# Nanobody mutants against a STAS/SEC14 domain-containing protein

The target was a STAS/SEC14 domain-containing protein from Gammaproteobacteria: MGIEHGEVSISLKGNIIVVRNVGAFNEYGAQQYTSGIEAIVNDLQDTSFSILINNLEFLGGTPEAYQELENYNVWLNQQKLIAKAMVITSNTTLDVINKLSPSRASQQTRSFDNEKDAMNWLQTIS

The starting nanobody, numbered sequentially along its chain, was: EVQLVESGGGVVQPGGSLRLSCAASGFTGGLGNIYWYRQAAGIERELIAAIDVGDWKFYVDSVKGRFTISRDNSENTMYLQMNSLRAEDTGLYYCATILPSESGRAADYWGQGTLVTVSS

This is the structural model for those sequences.
Amino acid sequence: MGIEHGEVSISLKGNIIVVRNVGAFNEYGAQQYTSGIEAIVNDLQDTSFSILINNLEFLGGTPEAYQELENYNVWLNQQKLIAKAMVITSNTTLDVINKLSPSRASQQTRSFDNEKDAMNWLQTIS
Amino acid sequence: EVQLVESGGGVVQPGGSLRLSCAASGFTGGLGNIYWYRQAAGIERELIAAIDVGDWKFYVDSVKGRFTISRDNSENTMYLQMNSLRAEDTGLYYCATILPSESGRAADYWGQGTLVTVSS
């Protein structure tokens, strides 16, 4: 099963980084997510950017995965992030993310139940 | 079919203790992460504690040091030991888990809740 890893896809549409996370994540899967975004942000240099995160199929992570997420969000708070949209329907998963990565609270974030509305919001504010 | 059944709620005096159980069935694949929520009258449900299959534990500040999550040898039954109970702990206590639905989307599954009343 995918309890040890998780699947991540990352792409860039203009200045919007689009991420899809599937399955249960360990720290290595979380590092694929965080390192992928870090690489794109570094290539964007001084360009402001937004992120769309599709977590509709994300099933949570190990403690080490959530520690990686918190470390990453500390780093992200120093970058030129305009806004972050999370596509998610599991309230339990969202609660865990918020509790275990409190550094995301300072980001301009919104939750949506579909990618279309999330993308529309990001395009309006970008 | 995934089923979560809470038990162990009841009436207790302030300072007392209760032990809640969450019996989970219908899981495959070993991802038995269980979350405890409580709901006081007029308030939305709030996450208070969690335990994963690796015995990692999480507590919100309002229950840290008073509540203890544990898992028994069956791995499908989790307990919430509640000590030093206060009137503010009164509410319905639910356990929950997350599993993929038929569409592959993460879906929340909930028990029906067990009532804890802390009163003199």
């Amino acid at each position: 099963m995918g309890i040890e890893h998780g699947e991540v896809s990352i792409s860039l549409k203009g200045n919007i980084i689009v991420v899809r996370n599937v399955g249960a994540f360990n720290e290595y899967g979380a590092q694929q997510y965080t390192s992928g975004i870090e690489a794109i942000v570094n290539d964007l240099q001084d360009t402001s950017f937004s992120i769309l995160i599709n977590n509709l199929e994300f099933l949570g992570g190990t403690p080490e995965a959530y520690q990686e997420l918190e470390n990453y969000n500390v780093w992200l708070n120093q970058q030129k992030l305009i806004a972050k949209a999370m596509v998610i329907t599991s309230n339990t998963t969202l609660d865990v993310i918020n509790k275990l990565s409190p550094s995301r609270a300072s980001q301009q974030t919104r939750s949506f139940d579909n990618e279309k509305d999330a993308m529309n919001w990001l395009q309006t504010i970008s | 079919e995934v089923q979560l059944v809470e038990s162990g709620g009841g009436v207790v005096q302030p300072g007392g203790s209760l032990r809640l159980s969450c019996a989970a069935s219908g899981f495959t694949g070993g991802l038995g992460n269980i979350y405890w929520y409580r709901q006081a009258a007029g308030i939305e449900r709030e996450l208070i504690a969690a335990i994963d299959v690796g015995d990692w534990k999480f507590y919100v500040d309002s229950v840290k040091g008073r509540f203890t999550i544990s898992r028994d040898n069956s791995e499908n039954t989790m307990y919430l030991q509640m000590n030093s109970l206060r009137a503010e702990d009164t509410g319905l206590y639910y356990c929950a888990t997350i599993l993929p639905s038929e569409s592959g989307r993460a879906a929340d599954y909930w028990g029906q809740g067990t009532l804890v009343t802390v009163s003199s």

However plausible they look, all the structures and binding effects described here were computed, and none was measured.

## 1. D to S at position 108

The nanobody's D108, in CDR3, lay against the target's S90 and T92, hydrogen bonding to both and to the backbone of N91 and T92. The serine mutant ranked far lower than the starting sequence and was dropped. It could not be placed reliably on the target. These target residues sit where a loop enters a helix, a natural site for a carboxylate, and a short, neutral serine probably could not sustain the network.

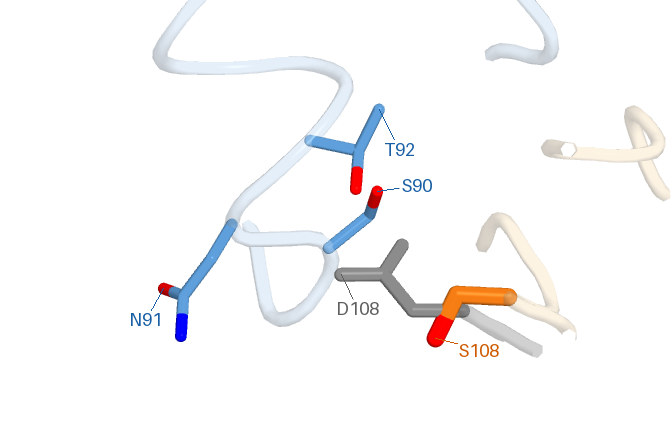
D to S at position 108, overlaid on the earlier pose, with the old side chain gray, the new one orange and target residues S90, N91 and T92 blue. In every panel, a dashed line is a polar contact in that particular model; the text follows the consensus of the predictions, so the two can differ.

## 2. G to E at position 104

G104 of CDR3 only grazed the target's L56 and E57. Glutamate was predicted to be harmless but no improvement, so the parent sequence stood. It made just a glancing contact with E57, which suggests that this position was peripheral enough to accept an acid even near another acid.

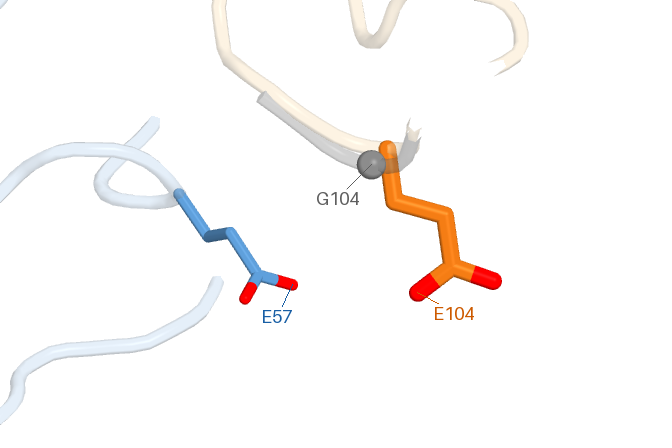
G to E at position 104, beside target residue E57.

## 3. A to V at position 106

A106, also in CDR3, shared a main-chain hydrogen bond with the backbone of the target's L56. With valine the design ranked higher, and it became the parent sequence. Valine preserved that bond, rested against the target's E57 and L59, and added a backbone hydrogen bond to T89. Nearby, the nanobody's I98 traded target T93 for L59. The larger nonpolar side chain probably covered surface that alanine could not reach.

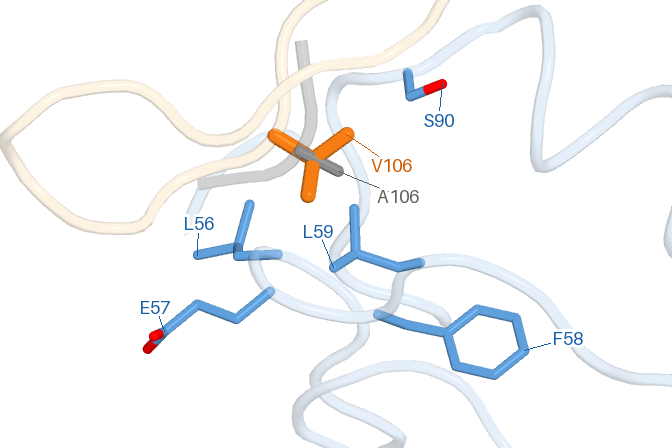
A to V at position 106, with target residues L56 to L59 and S90.

## 4. N to L at position 33

In CDR1, N33 had only a faint contact with the target's L59. Leucine was predicted to be very harmful and was not kept. No dependable binding pose emerged for the mutant, and so slight an original contact does not explain so large a loss.

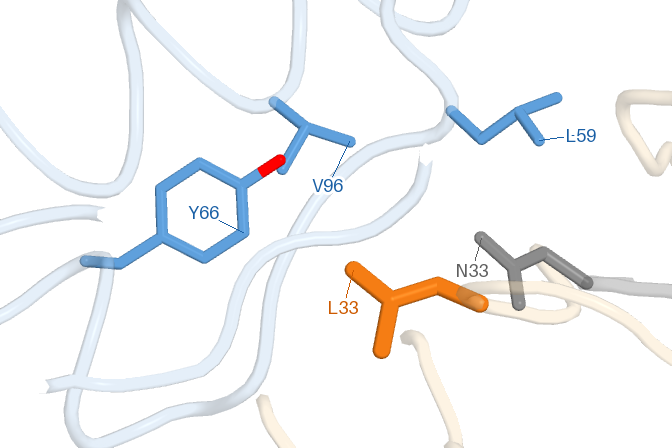
N to L at position 33, with target residues L59, Y66 and V96.

## 5. D to N at position 108

The nanobody's D108 still bonded to the target's S90 and T92 and to the main chain of N91 and T92. Asparagine ranked far lower, leaving the parent sequence unchanged. As with serine, the mutant's placement was uncertain. Asparagine is nearly the size of aspartate, so the likely requirement was the carboxylate itself, with its negative charge and paired acceptor oxygens.

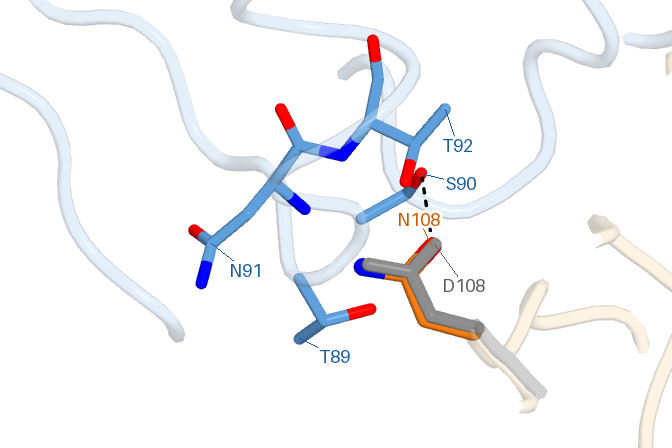
D to N at position 108, with target residues T89 to T92.

## 6. A to Y at position 107

A107 in CDR3 had no consistent contact with the target. The tyrosine mutant ranked far higher and took over as the parent sequence. Its ring lay against the target's T89, while the framework residue W110 replaced the nanobody's I98 against target T92. The large side chain apparently bridged a gap, though the rearrangement around T92 may also have contributed.

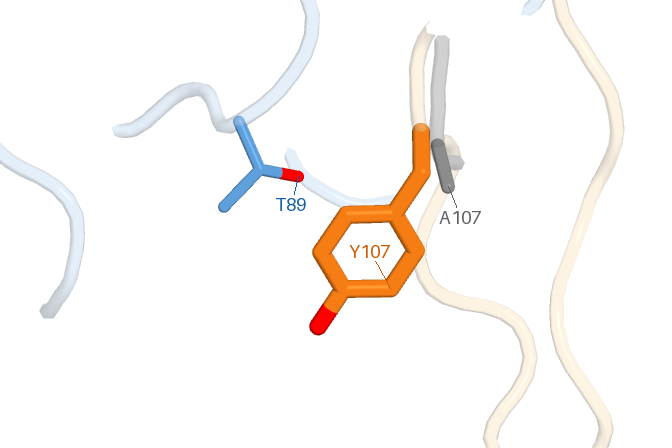
A to Y at position 107, beside target residue T89.

## 7. D to L at position 52

D52 of CDR2 brushed the target's G61 and P63. This mutation was predicted to be helpful and was carried forward. Leucine met the target's V96, and the neighboring V53 settled against target A24, G60 and G61. In exchange, the nanobody's Y35 lost contact with V96, and its L47 with target D95. A hydrocarbon side chain likely suited this largely nonpolar patch better than a charge, which is costly to strip of water.

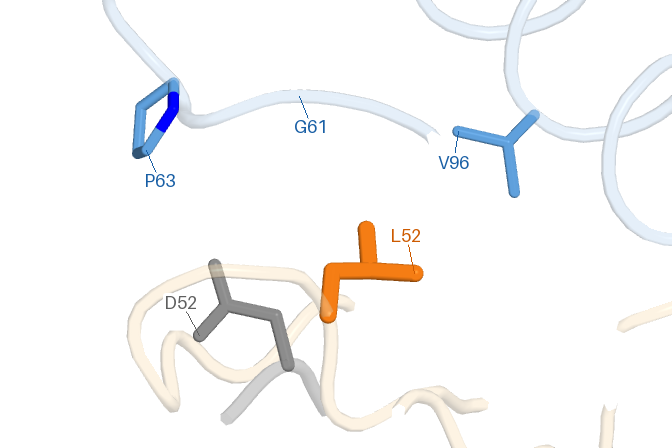
D to L at position 52, with target residues G61, P63 and V96.

## 8. Y to Q at position 35

Y35 in CDR1 leaned on the target's T92. Glutamine ranked about level with the parent sequence, which was retained. It only skimmed T92, but the framework's L47 gained contacts with target D95 and V96. Either these made up the difference or the ring had been contributing little.

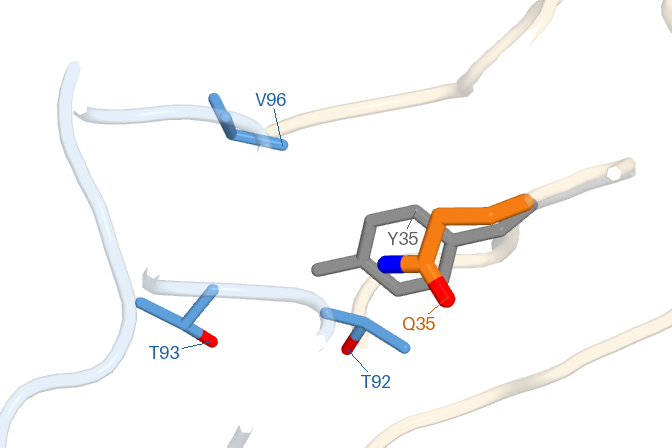
Y to Q at position 35, with target residues T92, T93 and V96.

## 9. G to T at position 54

G54, in CDR2, made no lasting contact with the target. The mutant ranked far lower and was discarded. Threonine reached the target's T62, and the nanobody's Y35 regained target V96. However, CDR2's V53 came away from target A24 and G60, and its W56 from T62. Glycine's small size or backbone freedom may have been what allowed those neighbors to seat properly.

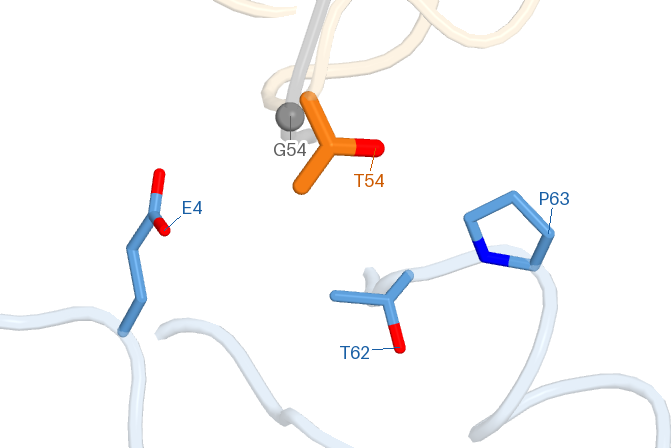
G to T at position 54, with target residues E4, T62 and P63.

## 10. I to T at position 98

By now I98 of CDR3 was only loosely in touch with the target's L59, S90, T92 and T93. Threonine left the ranking essentially unchanged and was not adopted. It kept faint contacts with all but L59, suggesting that isoleucine's nonpolar bulk mattered little in this parent sequence.

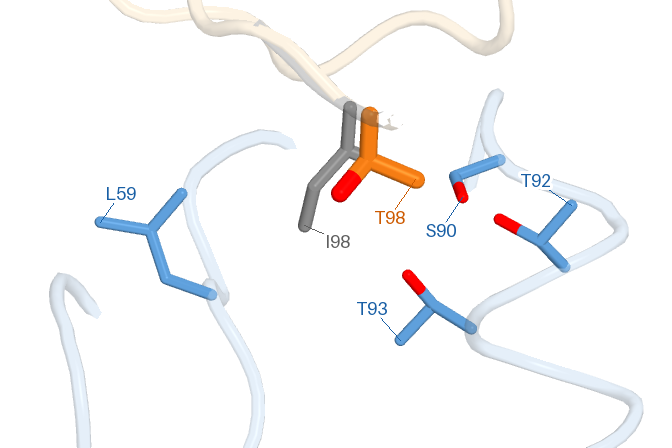
I to T at position 98, with target residues L59, S90, T92 and T93.

## 11. V to L at position 106

The nanobody's V106 sat against target E57 and L59, with backbone hydrogen bonds to L56 and T89. Leucine was predicted to be harmless, with no gain, so valine stayed. The longer side chain kept all of these and also reached target F58, while the nanobody's V53 lost target G60. Valine seemed already to supply most of the useful coverage.

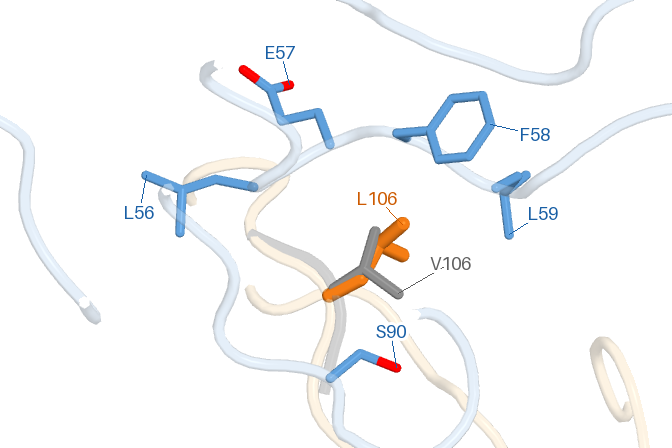
V to L at position 106, with target residues L56 to L59 and S90.

## 12. V to D at position 53

V53 in CDR2 covered the target's A24, G60 and G61. The aspartate mutant ranked about the same and did not replace the parent sequence. Aspartate lay against target G61 and T62, and the nanobody's N33 lost a hydrogen bond to the backbone of target L59. The site was perhaps open enough for a charge to stay hydrated.

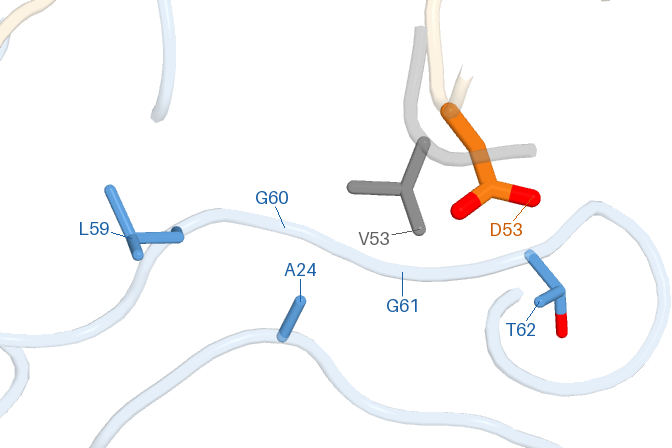
V to D at position 53, with target residues A24 and L59 to T62.

## 13. I to L at position 98

The nanobody's I98 still had only marginal contacts with target L59, S90, T92 and T93. Leucine was predicted to be neutral, and isoleucine remained. The new side chain fitted more closely against L59, but together with the threonine result this pointed to a permissive position.

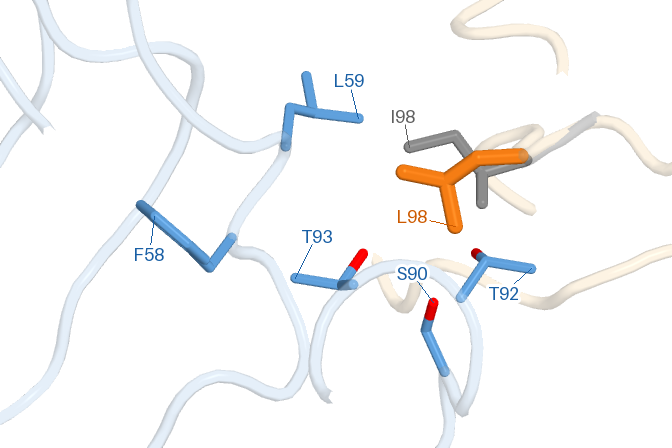
I to L at position 98, with target residues F58, L59, S90, T92 and T93.

## 14. N to M at position 33

In the current parent sequence, N33 hydrogen bonded to the backbone of the target's L59. Methionine ranked neither clearly higher nor lower and was not kept. It exchanged the bond for nonpolar contact with L59. The nanobody's L47 also gained target D95 and V96, while its V53 lost G60. Flexible methionine may have fitted where branched leucine could not, although leucine was tried in an earlier parent sequence, which blurs the comparison.

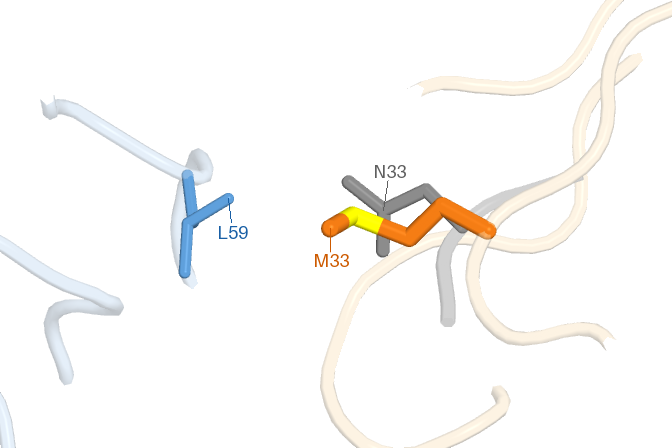
N to M at position 33, beside target residue L59.

## 15. N to S at position 33

This mutation shortened the same CDR1 asparagine, which was bonded to the main chain of target L59. It was predicted to be harmless, and the parent sequence carried on. Serine scarcely reached L59, so the hydrogen bond appeared dispensable, and lost polar bonding was an unlikely explanation for the leucine result.

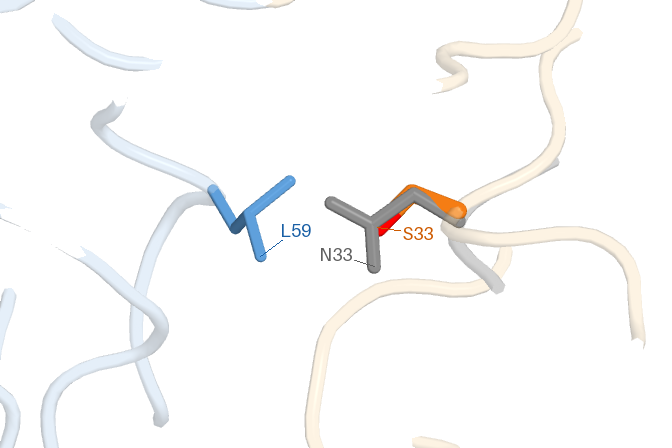
N to S at position 33, beside target residue L59.

## 16. Y to F at position 107

Y107 of CDR3 rested on the target's T89. Phenylalanine ranked on a par with tyrosine, which stayed. Its ring made the same contact, implying that the earlier gain came from the ring and owed little to the hydroxyl.

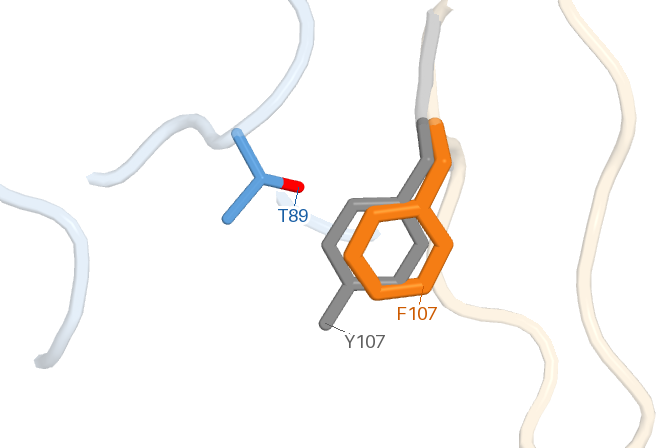
Y to F at position 107, beside target residue T89.

## 17. F to S at position 58

The nanobody's F58, in CDR2, lay against K99 and L100 on a target helix. Serine was predicted to be harmful and was rejected. The nanobody took up a different pose, with S58 touching target T62 and hydrogen bonding to E64. The ring had probably helped hold the original orientation by covering the leucine and the aliphatic stem of the lysine.

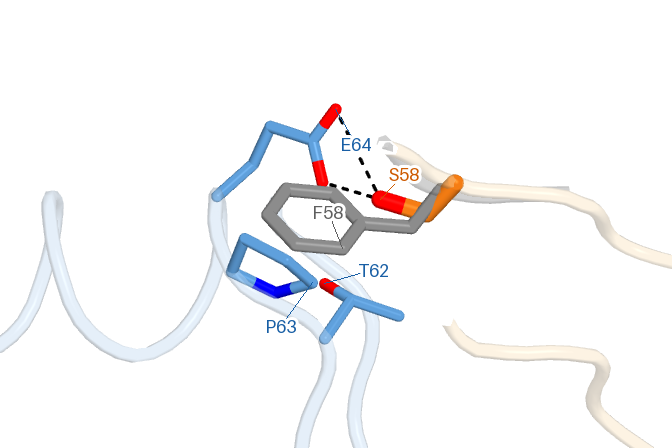
F to S at position 58, with the old nanobody overlaid on the new pose beside target residues T62, P63 and E64.

## The final design and what the target favors

The best design combined A to V at position 106, A to Y at position 107 and D to L at position 52. It ranked far higher than the start, and its interface was predicted with confidence.

Its sequence was: EVQLVESGGGVVQPGGSLRLSCAASGFTGGLGNIYWYRQAAGIERELIAAILVGDWKFYVDSVKGRFTISRDNSENTMYLQMNSLRAEDTGLYYCATILPSESGRVYDYWGQGTLVTVSS

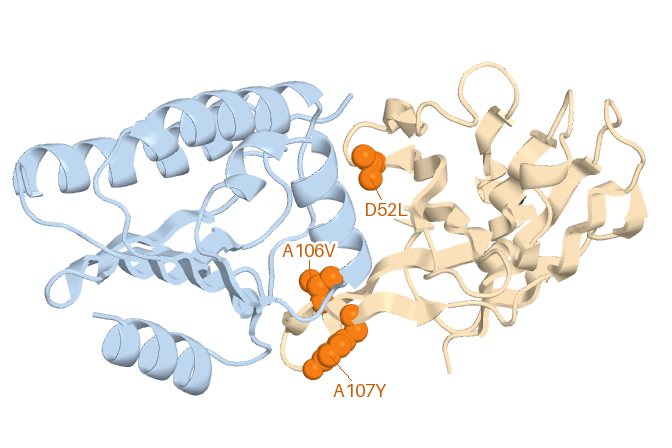
The final complex, with the target pale blue, the nanobody pale orange and the side chains that differ from the start as orange spheres.

In CDR3, the predictions favored aspartate at position 108, bonded to the target's S90 to T92. Beside it they preferred an aromatic ring at 107 against target T89, and valine or leucine at 106 over target E57 and L59, with its backbone paired to L56. In CDR2 they favored nonpolar leucine at 52 against target V96, phenylalanine at 58 against K99 and L100, and glycine at 54. Nanobody positions 35, 53, 98 and 104 tolerated the substitutions tried, and 33 accepted methionine or serine. The changes predicted to be worth avoiding were removing the carboxylate at 108, putting threonine at 54, shrinking the ring at 58 to serine and, at least in the background tested, placing leucine at 33.